# An antibody Fv against a CDGSH-type iron-binding domain

The binder covered a patch of short strands and adjoining loops on an iron-binding zinc finger CDGSH type domain-containing protein from Burkholderiaceae. The strands offered methionine, leucine and uncharged polar side chains. One loop carried a run of basic residues, and another presented arginine, phenylalanine and cysteine.

Target sequence: MTTTITLTDDGPLQVTGDFDLVDDAGVAFRRRKMCLLCRCGRTLRPPFCDASHTAAEFVSCPRAPLPTPIEDA

Starting design: VH: QVQLVQSGAEVKKPGASVKVSCKASGYTFPYLTFNWVRQAPGQGLEWMGEILDLYDETYYDEKFQGRVTMTRDTSISTAYMELSRLRSDDTAVYYCARMSLLVDSDFDYWGQGTTVTVSS VL: DIQMTQSPSFLSASVGDRVTITCRASQSISDYLAWYQQKPEKAPKRLIYKASNLQSGVPSRFSGSGSGTEFTLTISSLQPEDFATYYCQQYYDDPITFGQGTKLEIK

All structures and changes in binding described here were computed, and none was checked by experiment. Each variant was compared with the reference, the best design up to that point. Binder residues are marked heavy or light, and numbering is sequential along each chain.

## The light chain and the target's basic loop

Light p.Tyr32Met left predicted affinity about the same and was not kept. In CDR-L1, the tyrosine had rested against target Arg30. Methionine preserved that contact and reached target Phe48. Heavy Val103 gained contacts with target Arg45, Cys49 and Asp50, while light Tyr91 lost its backbone hydrogen bond to target Arg30, so the changes may have offset one another.

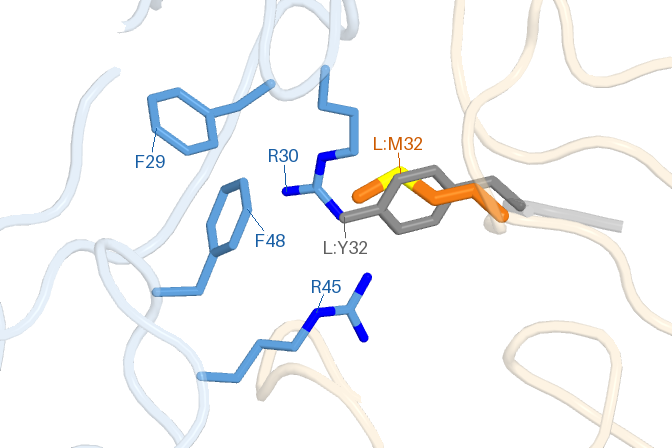
Light p.Tyr32Met, with the old side chain gray, the new one orange, and target Phe29, Arg30, Arg45 and Phe48 blue. Each close-up shows one of several predicted models, with close polar atoms joined by dashes; the text counts only contacts that most of the models share.

Light p.Tyr32Thr gave a predicted loss. Threonine made no lasting contact with the target, although heavy Val103 gained the same contacts as before. The short, branched side chain probably could not reach target Arg30.

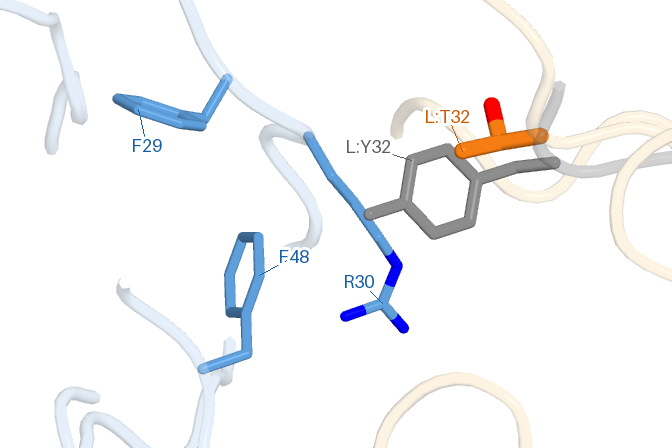
Light p.Tyr32Thr beside target Phe29, Arg30 and Phe48.

Heavy p.Val103Asp with light p.Tyr32Asp was predicted to weaken binding. The original side chains had lain against target Phe48 and Arg30, respectively, and the variant could not be placed reliably. Nonpolar contact may have mattered more here than added negative charge, but the edits were not tested separately.

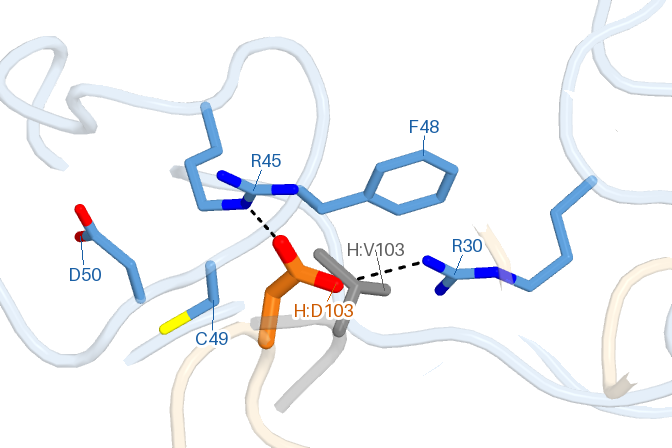
Heavy p.Val103Asp near target Arg45, Phe48 and Cys49.

With light p.Tyr91Phe and light p.Asp93Tyr, predicted affinity fell. These CDR-L3 positions kept their respective backbone hydrogen bond to target Arg30 and contact with target Arg31. Between them, however, light Tyr92 lost its packing against target Arg31 and its backbone bond with target Arg32, suggesting that the pair had shifted the loop.

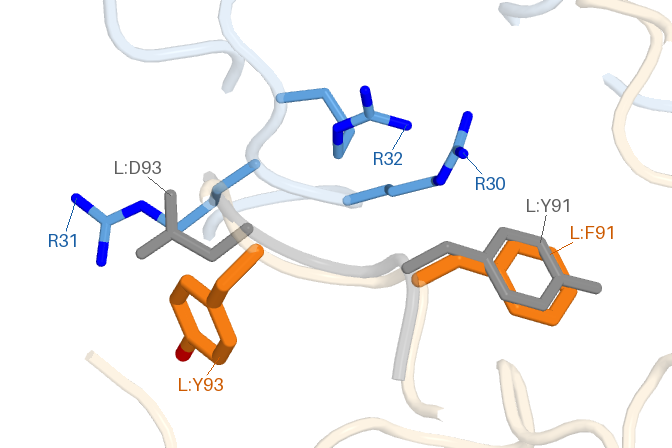
Light p.Tyr91Phe and p.Asp93Tyr along target Arg30, Arg31 and Arg32.

Light p.Ile96Phe was expected to hurt. Isoleucine had touched target Arg32, which formed salt bridges with heavy Glu50 and light Asp94. A rigid ring might have crowded this arrangement, though no dependable model of the complex emerged to show it.

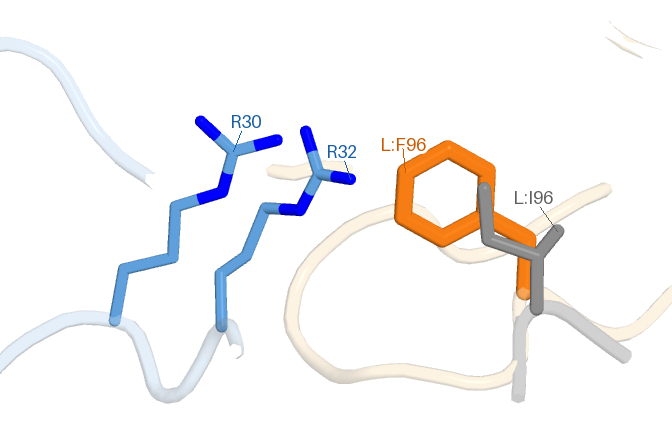
Light p.Ile96Phe with target Arg30 and Arg32.

The light p.Tyr32Phe variant was expected to be a weaker binder. Its placement was uncertain, and so was the fate of the contact with target Arg30. Phenylalanine lacked only the hydroxyl, yet methionine had been tolerated without one, so the contacts did not explain this result.

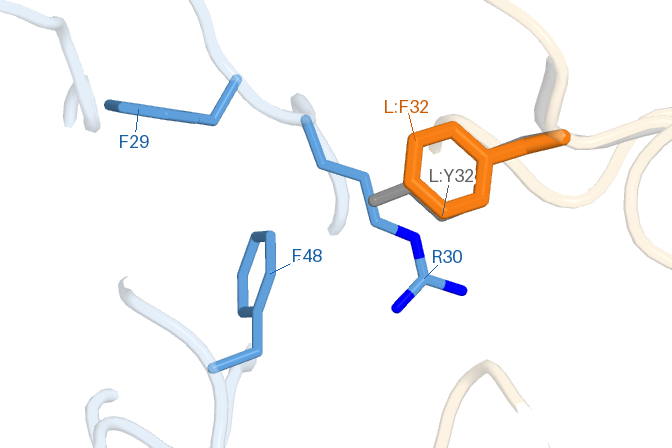
Light p.Tyr32Phe laid onto the reference pose, near target Phe29, Arg30 and Phe48.

## Aromatic contacts and salt bridges

Heavy p.Tyr59Lys brought a large predicted loss. This CDR-H2 tyrosine had spanned target Thr16, Lys33 and Met34, and the variant found no convincing binding position. Lysine removed a broad packing surface and may also have been repelled by target Lys33.

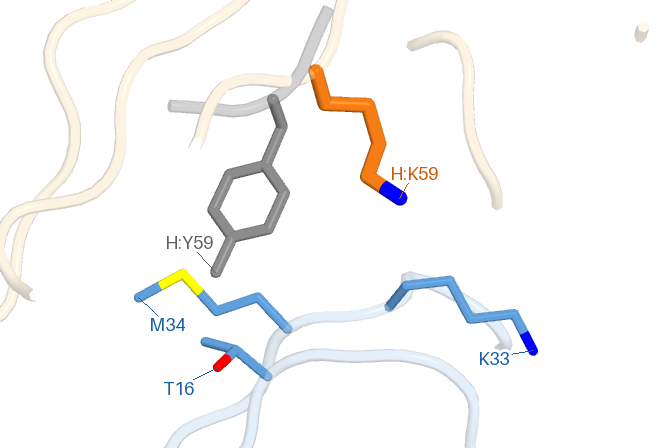
Heavy p.Tyr59Lys beside target Thr16, Lys33 and Met34.

Predicted affinity fell sharply with light p.Tyr92Pro. Tyrosine had leaned on target Arg30 and Arg31 while its backbone paired with that of target Arg31 and Arg32. Proline lacks an amide hydrogen and restricts backbone geometry, so it plausibly disrupted this pairing, although the modelled complex was too uncertain to tell.

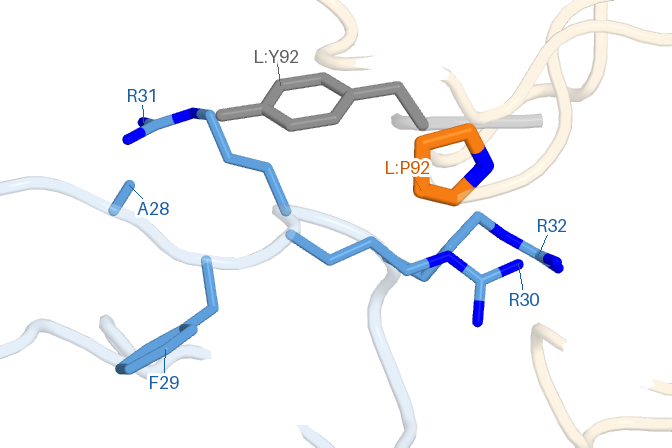
Light p.Tyr92Pro superimposed on the reference pose, along target Ala28 to Arg32.

Together, heavy p.Asp104Trp and light p.Asp94Ala were predicted to weaken binding greatly. The aspartates had formed salt bridges with target Arg45 and Arg32, respectively. No trustworthy complex was obtained, but neither replacement could supply the missing charge, which was a likely cause.

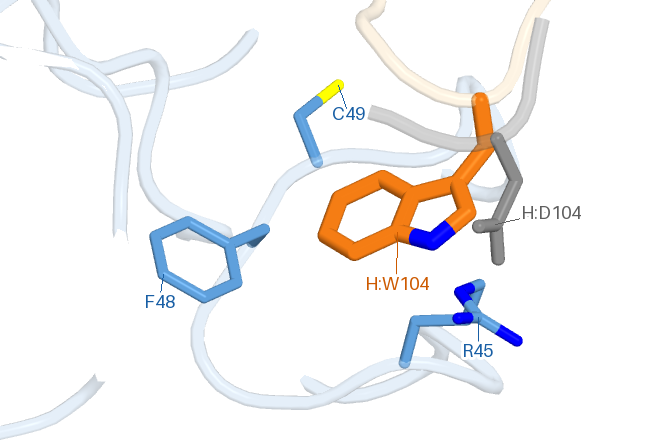
Heavy p.Asp104Trp near target Arg45, Phe48 and Cys49.

## Packing around target Met34, Arg31 and Phe48

Heavy p.Leu52Gly with light p.Asp93Ala gave a predicted gain, and the variant became the reference. Glycine only grazed target Met34, where leucine had packed, while alanine retained the aspartate's contact with target Arg31. Heavy Glu57 now met target Met34 in place of heavy Tyr59, heavy Val103 took over packing against target Arg45 from heavy Asp104, and heavy Leu102 reached target Ala51. Smaller side chains may have let the loops settle differently, but neither edit could be credited alone.

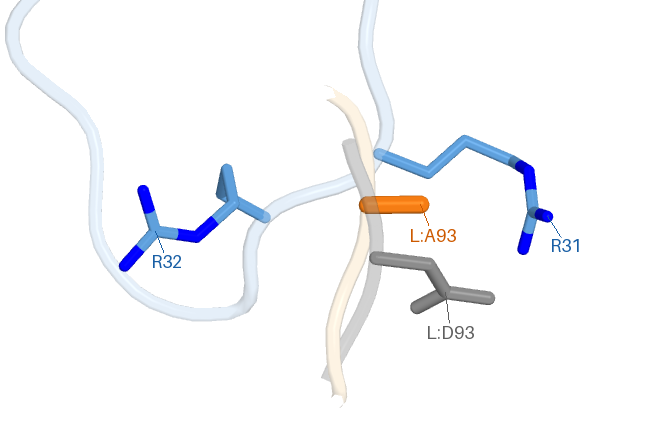
Light p.Asp93Ala with target Arg31 and Arg32.

Heavy p.Val103Ile was predicted to strengthen binding and was carried forward. In the reference, this CDR-H3 valine touched target Arg45, Phe48 and Asp50 and shared a backbone hydrogen bond with target Cys49. Isoleucine kept all of these and also packed against that cysteine. Its extra carbon probably filled spare room while preserving the branched shape.

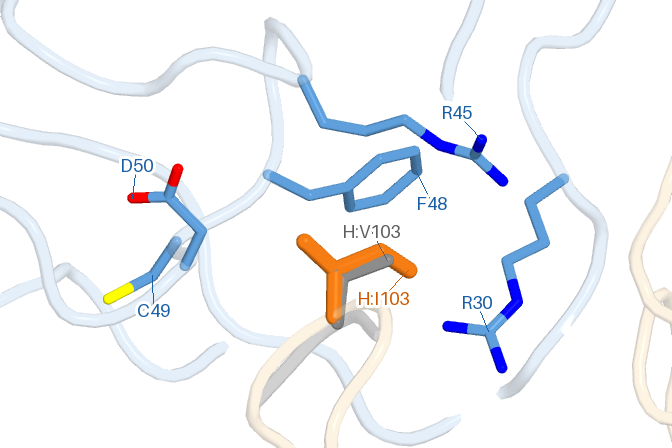
Heavy p.Val103Ile among target Arg45, Phe48, Cys49 and Asp50.

The variant combining heavy p.Ile103Val and light p.Ala93Gly was expected to be a much weaker binder. It could not be positioned with confidence. Restoring valine undid the preceding edit, but the size of the predicted loss suggested that glycine contributed too, perhaps by giving up contact with target Arg31 and loosening CDR-L3.

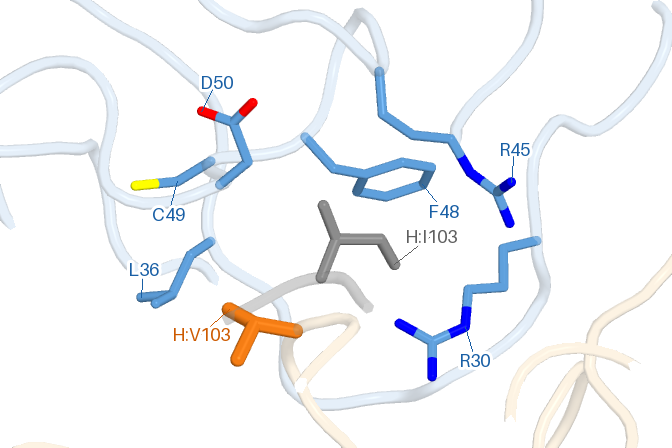
Heavy p.Ile103Val laid onto the reference pose, with target Arg45, Phe48, Cys49 and Asp50.

## Target Arg32, Arg45 and the strand surface

Light p.Asp94Asn with light p.Ile96Glu produced a large predicted loss. Both original residues had contacted target Arg32, the aspartate through a salt bridge. The variant's binding geometry was unresolved, but a carboxylate apparently could not be moved to the nonpolar position and still do the same job.

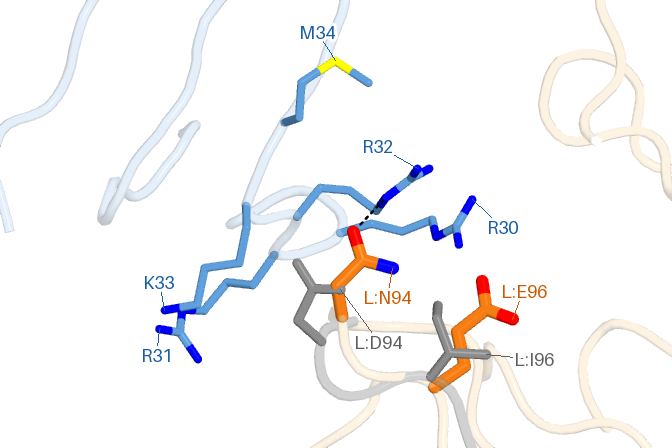
Light p.Asp94Asn and p.Ile96Glu along target Arg30 to Met34.

Heavy p.Leu54Thr and heavy p.Leu101Ile were together expected to hurt considerably. The first leucine had covered target Thr6 and Gln14, and the second target Met34 and Leu36. Side chains that branch closer to the backbone may have fitted these strands poorly, though there was no reliable structure and neither edit was isolated.

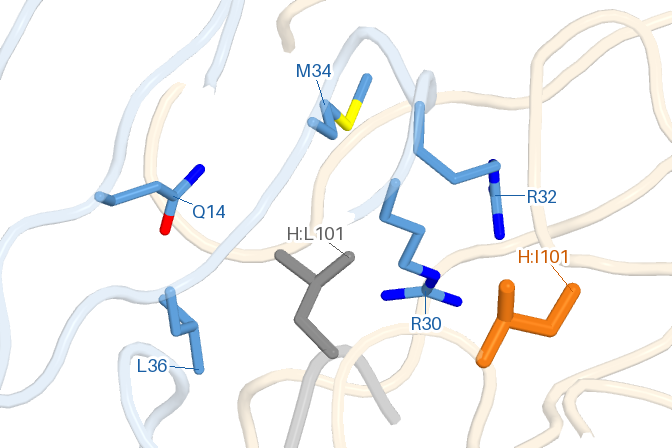
Heavy p.Leu101Ile overlaid on the reference pose, near target Gln14, Met34 and Leu36.

With heavy p.Asp104Tyr, predicted affinity fell steeply. The aspartate's contact in the reference was its salt bridge to target Arg45, and the variant had no well-defined placement. As with tryptophan earlier, lost charge, added bulk or both could have been responsible.

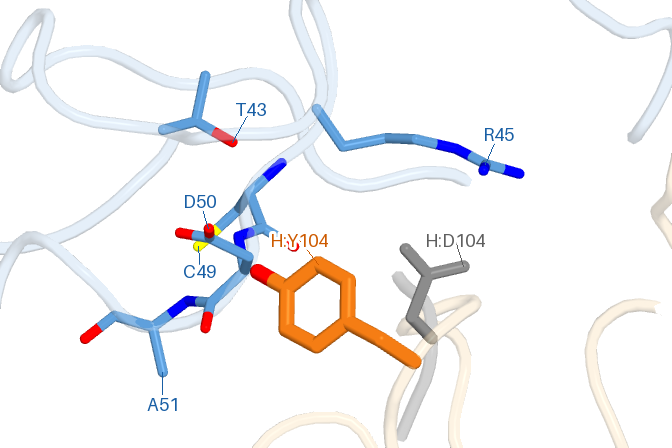
Heavy p.Asp104Tyr laid onto the reference pose, beside target Arg45, Cys49 and Asp50.

Light p.Asp94Trp was predicted to weaken binding severely. Tryptophan retained the backbone bond with target Arg31 and the packing against target Lys33. It lost the salt bridge and packing with target Arg32, as well as the hydrogen bond to the target Lys33 backbone. Elsewhere, heavy Tyr55 lost its hydrogen bond to target Thr16, and light Tyr32 its contact with target Arg45. A large ring seemed a poor substitute for a well-placed carboxylate.

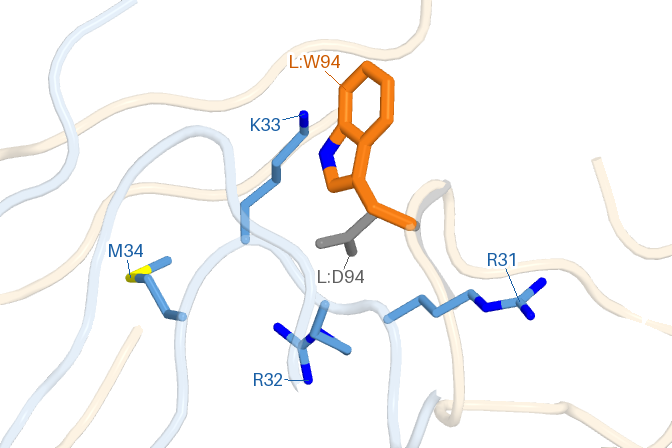
Light p.Asp94Trp with target Arg31, Arg32, Lys33 and Met34.

With heavy p.Tyr55His and light p.Tyr91Leu, predicted affinity rose, and both edits were kept. Heavy Tyr55 had touched target Thr4 and hydrogen-bonded to target Thr16, whereas the smaller histidine lay against target Thr6. Light Leu91 preserved the bond to target Arg30, which came from the backbone and needed no ring. Its neighbour, light Tyr92, gained a hydrogen bond to the backbone of target Phe29. Either local adjustment might have accounted for the predicted gain.

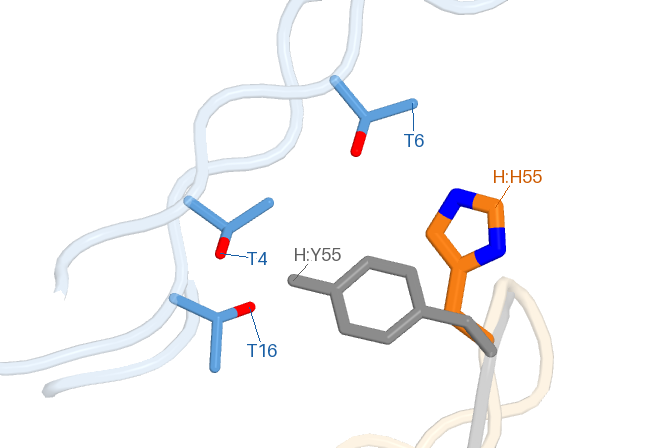
Heavy p.Tyr55His near target Thr4, Thr6 and Thr16.

## The whole interface

That variant was the best overall, carrying heavy p.Leu52Gly, p.Tyr55His and p.Val103Ile with light p.Tyr91Leu and p.Asp93Ala. Its interface was modelled with confidence, and it was expected to be a far stronger binder than the starting design.

Final design: VH: QVQLVQSGAEVKKPGASVKVSCKASGYTFPYLTFNWVRQAPGQGLEWMGEIGDLHDETYYDEKFQGRVTMTRDTSISTAYMELSRLRSDDTAVYYCARMSLLIDSDFDYWGQGTTVTVSS VL: DIQMTQSPSFLSASVGDRVTITCRASQSISDYLAWYQQKPEKAPKRLIYKASNLQSGVPSRFSGSGSGTEFTLTISSLQPEDFATYYCQQLYADPITFGQGTKLEIK

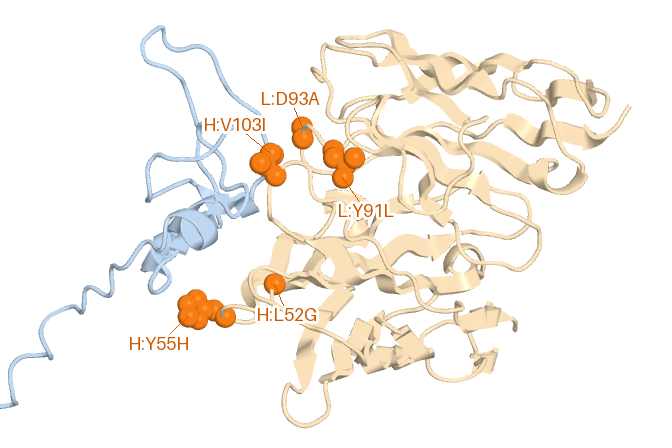
The final complex, with the target pale blue, the binder pale orange, and side chains that differ from the start as orange spheres.

The predictions favored acidic side chains at specific sites: light Asp94 and heavy Glu50 against target Arg32, and heavy Asp104 against target Arg45. For packing, they favored isoleucine at heavy 103 beside target Phe48 and Cys49, leucines at heavy 54 and 101 over the strands, and tyrosines at heavy 59, light 92 and light 32 along the basic loop. Methionine was tolerated at light 32. Smaller residues were favored in pairs, heavy Gly52 with light Ala93 and heavy His55 with light Leu91.

The predictions argued against aromatic rings at heavy 104, light 94 or light 96, lysine at heavy 59, proline at light 92, and threonine or phenylalanine at light 32. On the less direct evidence of paired edits, they also discouraged glycine at light 93 and trading packing side chains for acids, however basic the nearby target surface.